# Nanobody substitutions against a Siphonobacter 4'-phosphopantetheinyl transferase domain-containing protein

The nanobody covers a set of β-strands and adjoining loops, where hydrophobic side chains lie among charged and polar ones. This surface belongs to a 4'-phosphopantetheinyl transferase domain-containing protein from Siphonobacter, and the sequence used may be a single domain of it.

Target: MIDLVDLAQARRDSNWQRRGFLDKVFLPDEQQRIRTASDPDRMVWTLWSMKESVYKQHPAAGRAFVPLQIHCFELDRDSGLGRVSYQQSCLYTQTQHTHPYILTLASTVPVFDRARVLGLSESSYASQHAALRQAIRSEAALRYGDGAFVKDTDGAPYWQQTTTGLNIPLGISHHGHYGAFVLPTV

Starting nanobody: EVQLVESGGGVVQPGGSLRLSCAASGFTLSKKVMYWYRQAAGIERELIASIFSSGDTFYVDSVKGRFTISRDNSENTMYLQMNSLRAEDTGLYYCARLKPRTYHSSGNALSSNFYWGQGTLVTVSS

Predicted complex (target, then binder):
Amino acid sequence: MIDLVDLAQARRDSNWQRRGFLDKVFLPDEQQRIRTASDPDRMVWTLWSMKESVYKQHPAAGRAFVPLQIHCFELDRDSGLGRVSYQQSCLYTQTQHTHPYILTLASTVPVFDRARVLGLSESSYASQHAALRQAIRSEAALRYGDGAFVKDTDGAPYWQQTTTGLNIPLGISHHGHYGAFVLPTV
Amino acid sequence: EVQLVESGGGVVQPGGSLRLSCAASGFTLSKKVMYWYRQAAGIERELIASIFSSGDTFYVDSVKGRFTISRDNSENTMYLQMNSLRAEDTGLYYCARLKPRTYHSSGNALSSNFYWGQGTLVTVSS
Repeated sequence: MIDLVDLAQARRDSNWQRRGFLDKVFLPDEQQRIRTASDPDRMVWTLWSMKESVYKQHPAAGRAFVPLQIHCFELDRDSGLGRVSYQQSCLYTQTQHTHPYILTLASTVPVFDRARVLGLSESSYASQHAALRQAIRSEAALRYGDGAFVKDTDGAPYWQQTTTGLNIPLGISHHGHYGAFVLPTV
Repeated sequence: EVQLVESGGGVVQPGGSLRLSCAASGFTLSKKVMYWYRQAAGIERELIASIFSSGDTFYVDSVKGRFTISRDNSENTMYLQMNSLRAEDTGLYYCARLKPRTYHSSGNALSSNFYWGQGTLVTVSS
């Protein structure tokens, strides 16, 4: 579905240069791409967000997130389009770079729904989460009609339409001072 | 300047074949991910197929096995071979290329922007 990385927050929270980290998360060709990148820090988080977004997209009933089982085997510099192998499927990603964050969308086709990104200036995580959820609720009600947030047993978020009871999967990511969401079409 | 010009559309019987062309100028087609879309009357454009710079291809299920995307790099041209055509294949066919994304110091909404051709009409009718 979607993964956002606040780059300043990621630098505070992670030392990816620590011995053993790359071997635990990235396959050899991915590590080579990191080493040869003009900005290795952004390449690490690009590849990480590709894995996270693909994991969230793929229906994996109760499976743990295992980054080494997710292979980012192609990334086009110009368009930001990536190809990812996971569980015998090829999935597609698109990564947007901004100065403060990286945003990656995942899809089963090589085209993507529009995402919306919000700056979250609130002082607490709880306040930031509430602001993000309010923005999502407003747009989901317009697009899908009346409904409510629900979560499955794994914590994955859905919009449950009031009239049909249909659960529409939502892409949501909140990291540092940024939140992002995608509401799938059809 | 990026330009895409489709050709090869026409009227064909069900079960028939057509080959569409997309001539590209202003860029090297083989270095980009290229797309075919179609649009039936009153409906939004829908993805049909893609060809990656590697030569690997993607097809939506409704055309898989019937349509073949290819390219001729010496002519800077992409093709769509359409076989076993059906009435639901009727529409305006577009080739497309994603616009480049550049790094910015400020956030932008993620959006899908394409360069489009003018389209070529395919009509499947008896």

All structures and outcomes here come from computed predictions of the interface, not from measurements. Each trial makes a substitution in the working design, the best variant so far, and is compared with it.

## Trial 1: F52Y

F52Y in CDR2 is predicted to diminish binding. The binder's phenylalanine rests against target L81, R83, Y92 and P110, whereas the tyrosine variant cannot be placed reliably. The added hydroxyl may be unwelcome in this largely nonpolar patch.

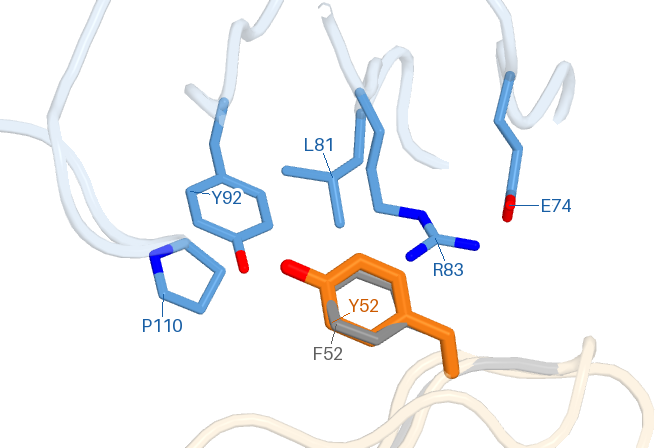
F52Y laid onto the earlier pose, with the old side chain gray, the new one orange, and target E74, L81, R83, Y92 and P110 blue. The close-ups each come from a single predicted structure, whose polar contacts are dashed; a bond that most other predictions lack is treated as absent in the text.

## Trial 2: D56W

D56W in CDR2 is expected to help, and it enters the working design. Aspartate forms a salt bridge with target R83 but sits near the like charge of target E74. Tryptophan still lies against R83 and hydrogen-bonds to target Y92. Relief of repulsion and a broad ring plausibly outweigh losing both the salt bridge and binder S54's hydrogen bond to target R83.

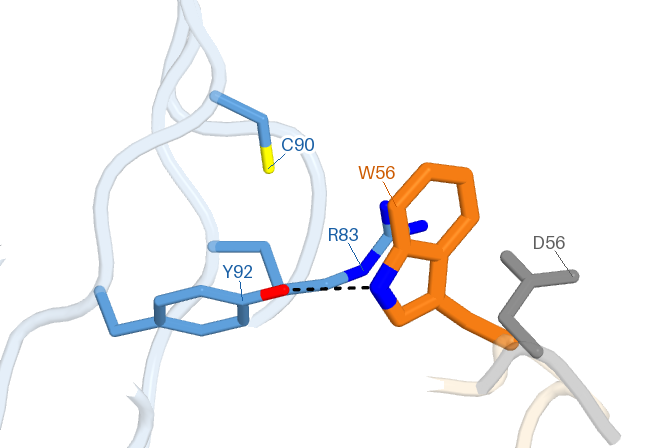
D56W with target R83, C90 and Y92.

## Trial 3: S53R

S53R in CDR2 leaves predicted binding about the same, so serine stays. Serine only grazes target E74, and arginine only grazes target D76. Despite these acidic neighbours, the new positive charge forms no salt bridge.

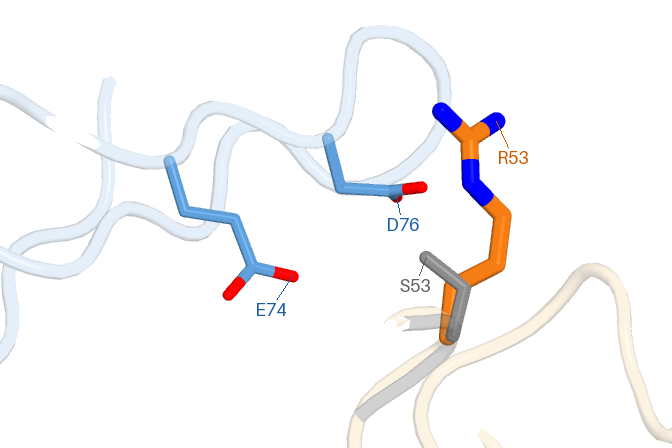
S53R beside target E74 and D76.

## Trial 4: R101L

R101L in CDR3 is predicted to boost binding and is carried forward. Arginine touches target S79 and Q96 and shares a backbone hydrogen bond with target D78. Leucine instead settles against target S79 and Q94, while binder Y35 gains contact with target V111 and binder W56 with target C90. A compact, uncharged side chain may fit this neutral patch more easily.

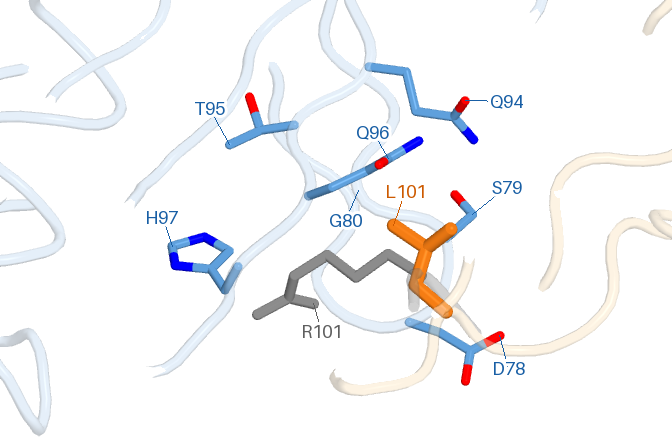
R101L with nearby target residues, including D78, S79, Q94 and Q96.

## Trial 5: Y103F

The predicted effect of Y103F in CDR3 is neutral, and it is not kept. Either ring leans on target T98, suggesting that the hydroxyl is dispensable. New contacts from binder S111 and S112, alongside the loss of binder W56's contact with target C90, bring no net gain.

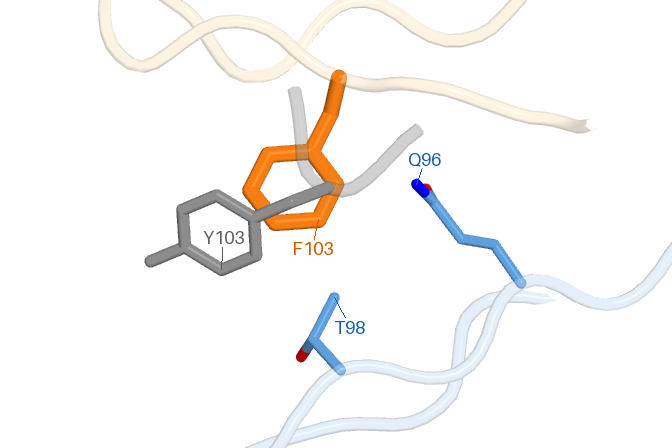
Y103F near target Q96 and T98, with the old binder laid onto the new pose.

## Trial 6: S54W

S54W in CDR2 is predicted to be severely damaging. In the working design, serine hydrogen-bonds to target E74; with tryptophan, no dependable binding arrangement emerges. The large ring probably crowds a site suited to a small polar group.

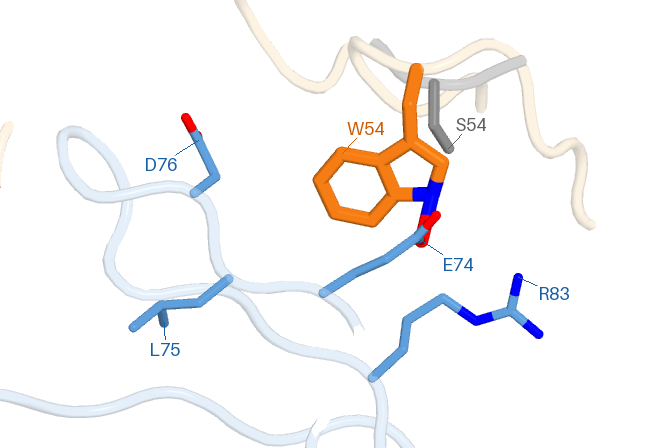
S54W with target E74, L75, D76 and R83.

## Trial 7: T102W

With T102W in CDR3, the nanobody is predicted to bind worse. Neither threonine nor tryptophan touches the target consistently here, so the contacts do not explain the decline.

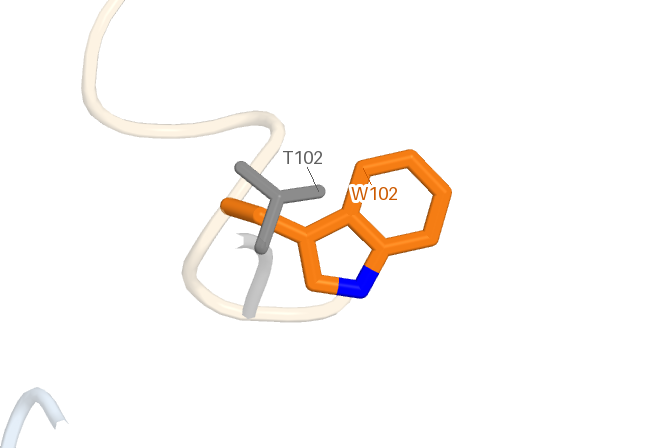
T102W, with no target residue close enough to draw.

## Trial 8: Y103N

Y103N in CDR3 is predicted to be tolerated, without benefit, and tyrosine remains. Asparagine gives up the ring's contact with target T98 and finds no lasting replacement. That contact therefore seems to contribute little.

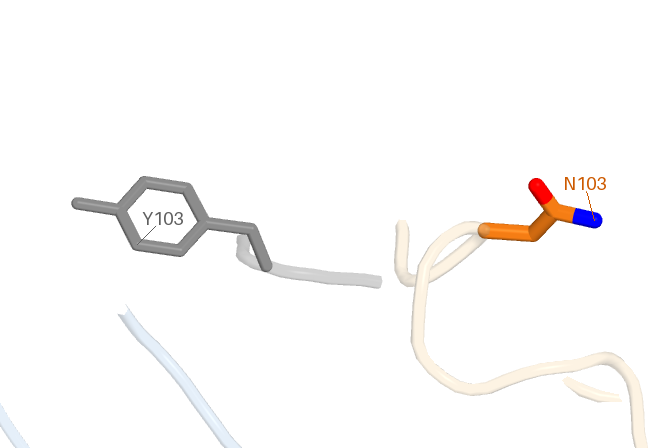
Y103N, with the old binder laid onto the new pose and no target residue near enough to show.

## Trial 9: S111G

S111G in CDR3 is predicted to be advantageous and joins the working design. Serine has no stable target contact, and glycine merely brushes target Q94, F112, D113 and R114. However, neighbouring binder S112 now touches target V111 and forms a backbone hydrogen bond with target F112, while binder S53 hydrogen-bonds to target D76. Glycine's small size and backbone freedom may let the loop lie closer to the target.

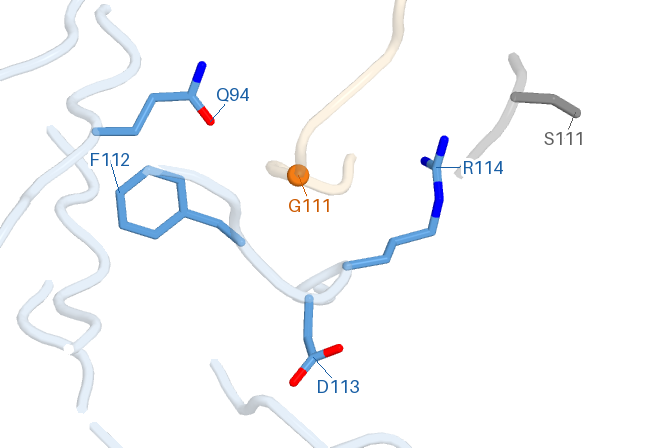
S111G near target Q94, F112, D113 and R114, with the old binder laid onto the new pose.

## Trial 10: K32G

K32G in CDR1 is expected neither to help nor to hurt, and lysine is retained. Glycine loses both the packing and the salt bridge with target D78. The ion pair may be worth little, as is common where water competes for the charges.

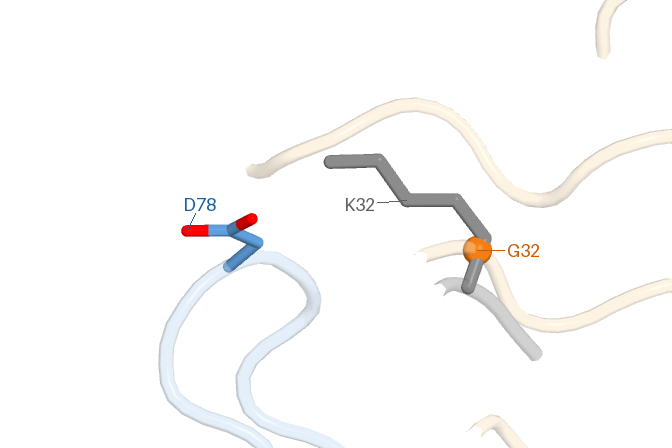
K32G beside target D78.

## Trial 11: V33H

V33H in CDR1 is predicted to diminish binding sharply. Valine makes a hydrophobic contact with target L81, but the histidine variant has no trustworthy placement. A polar ring is probably a poor match for that leucine in both shape and chemistry.

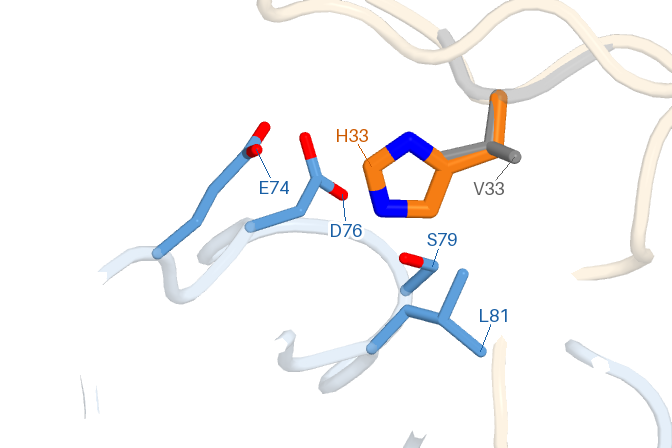
V33H laid onto the earlier pose, with target E74, D76, S79 and L81.

## Trial 12: W56E

For W56E in CDR2, the predicted effect is negative. Glutamate stays against target R83 and forms a salt bridge with it, but the hydrogen bond to target Y92 disappears, as does the one between binder S53 and target D76. As with aspartate, charge pairing appears to offer less than tryptophan does.

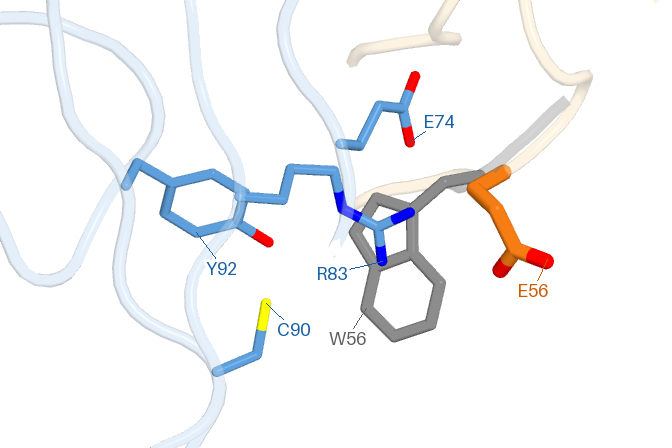
W56E with target E74, R83, C90 and Y92.

## Trial 13: W56L

W56L is expected to hurt greatly. Leucine touches target F73 and R83 but cannot hydrogen-bond to target Y92, and binder framework residue L47 loses contact with target V111. Hydrophobicity alone seems insufficient, although the contacts leave unclear why leucine fares worse than glutamate.

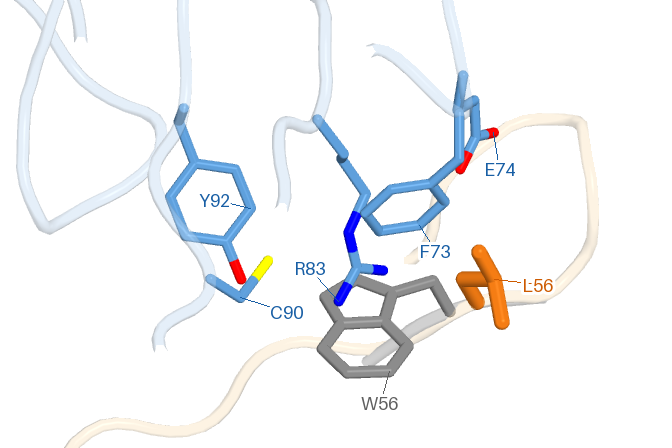
W56L among target F73, E74, R83, C90 and Y92.

## Trial 14: V33I

V33I in CDR1 makes little difference to predicted binding and is not adopted. Isoleucine preserves the contact with target L81 and also reaches target D76. Given the histidine result, the site appears to accept modest extra bulk that remains aliphatic.

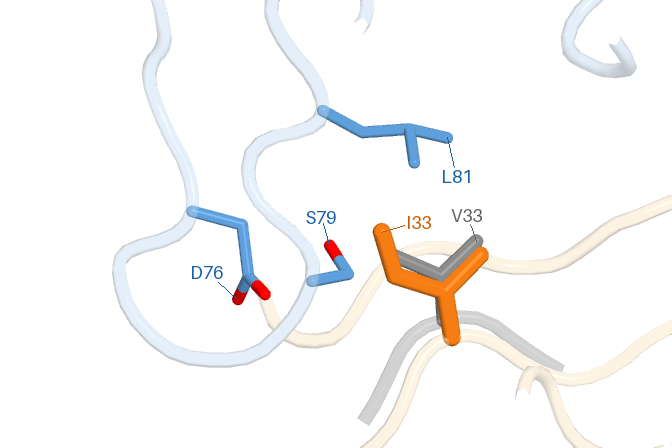
V33I with target D76, S79 and L81.

## Trial 15: L98H

The L98H variant, altered in CDR3, is predicted to bind about as well as the working design, so leucine stays. Histidine keeps the contact with target L81, adds target S79 and hydrogen-bonds to target Q94. Binder R97 gains a salt bridge with target D78, but binder S53 loses its hydrogen bond to target D76. These changes may offset one another.

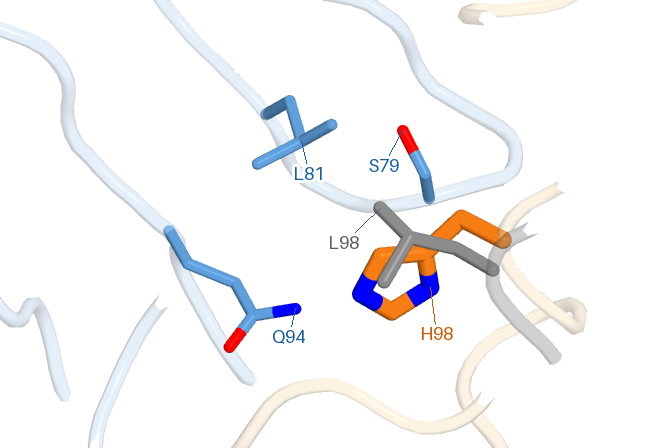
L98H with target S79, L81 and Q94.

## Trial 16: F52W

F52W in CDR2 is predicted to be tolerated but no better, and phenylalanine remains. Tryptophan retains the contacts with target R83, Y92 and P110 and extends to target E74, L81 and G82. The smaller ring apparently supplies the useful packing already.

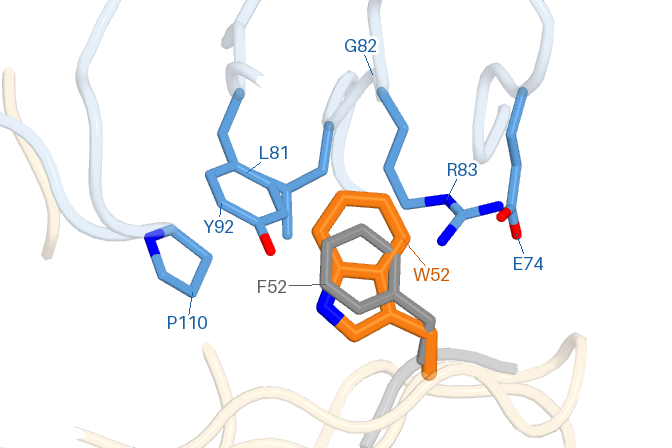
F52W among target E74, L81, G82, R83, Y92 and P110.

## Trial 17: W56K

W56K in CDR2 is predicted to be damaging. Lysine still lies along target R83, but the hydrogen bond to target Y92 is lost, together with binder S53's bond to target D76. Losing the indole is the likely common cost of the replacements here, and a positive charge beside target R83 may add to it.

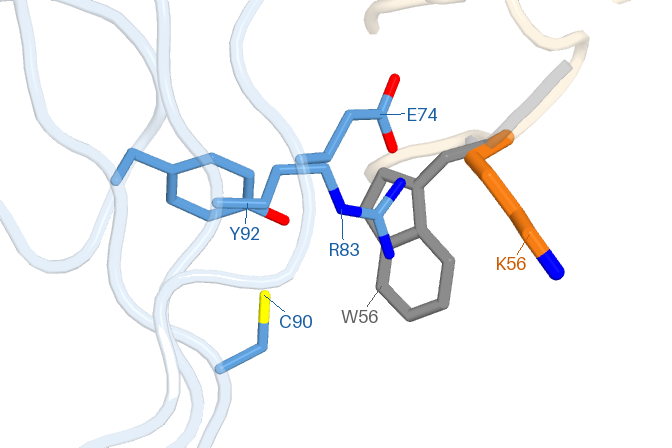
W56K with target E74, R83, C90 and Y92.

## Trial 18: F52Q

With F52Q in CDR2, the nanobody is predicted to bind far worse. Phenylalanine nestles against target R83, Y92 and P110, while the glutamine variant's position on the target is uncertain. Together with the tyrosine and tryptophan results, this suggests a need for a largely nonpolar aromatic ring.

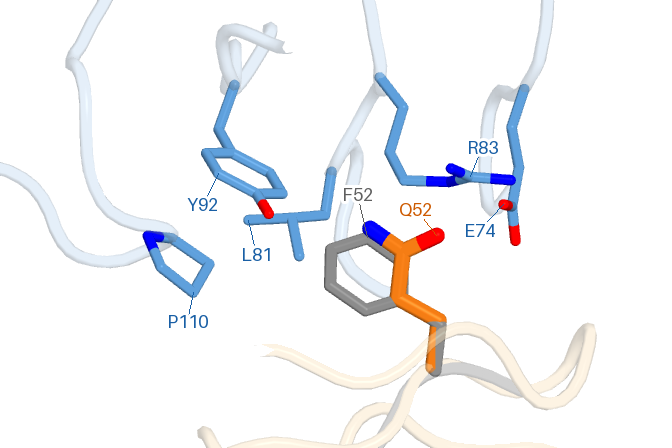
F52Q laid onto the earlier pose, with target E74, L81, R83, Y92 and P110.

## D56W/R101L/S111G

The best design overall carries D56W/R101L/S111G and is predicted to bind far better than the starting nanobody.

Final sequence: EVQLVESGGGVVQPGGSLRLSCAASGFTLSKKVMYWYRQAAGIERELIASIFSSGWTFYVDSVKGRFTISRDNSENTMYLQMNSLRAEDTGLYYCARLKPLTYHSSGNALGSNFYWGQGTLVTVSS

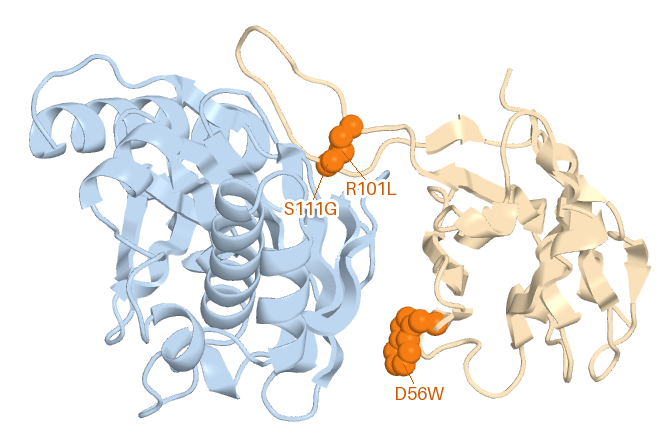
The final complex, with the target pale blue, the binder pale orange and the D56W/R101L/S111G positions as orange spheres.

## What this target wants from a binder

The predictions favor an aromatic cluster over target R83, Y92 and the loop around target P110. Binder position 52 suits phenylalanine or tryptophan, and position 56 does best with tryptophan, which both packs and hydrogen-bonds. Binder Y35 and F58 complete the modelled cluster but are untested. Nearby, valine or isoleucine at binder position 33 suits target L81, and serine at binder position 54 suits target E74.

In CDR3, the predictions favor leucine at 101 and glycine at 111. In the final model, binder L110 rests on target Q96, L103 and L105, while backbone hydrogen bonds join binder L110 to target A115 and binder S112 to target F112. Binder positions 32, 53, 98 and 103 accept the substitutions tried without gain.

On the binder, the predictions disfavor tyrosine or glutamine at 52, histidine at 33, tryptophan at 54 or 102, and leucine or a charged side chain at 56. Extra contacts or salt bridges alone are a poor guide to better predicted binding.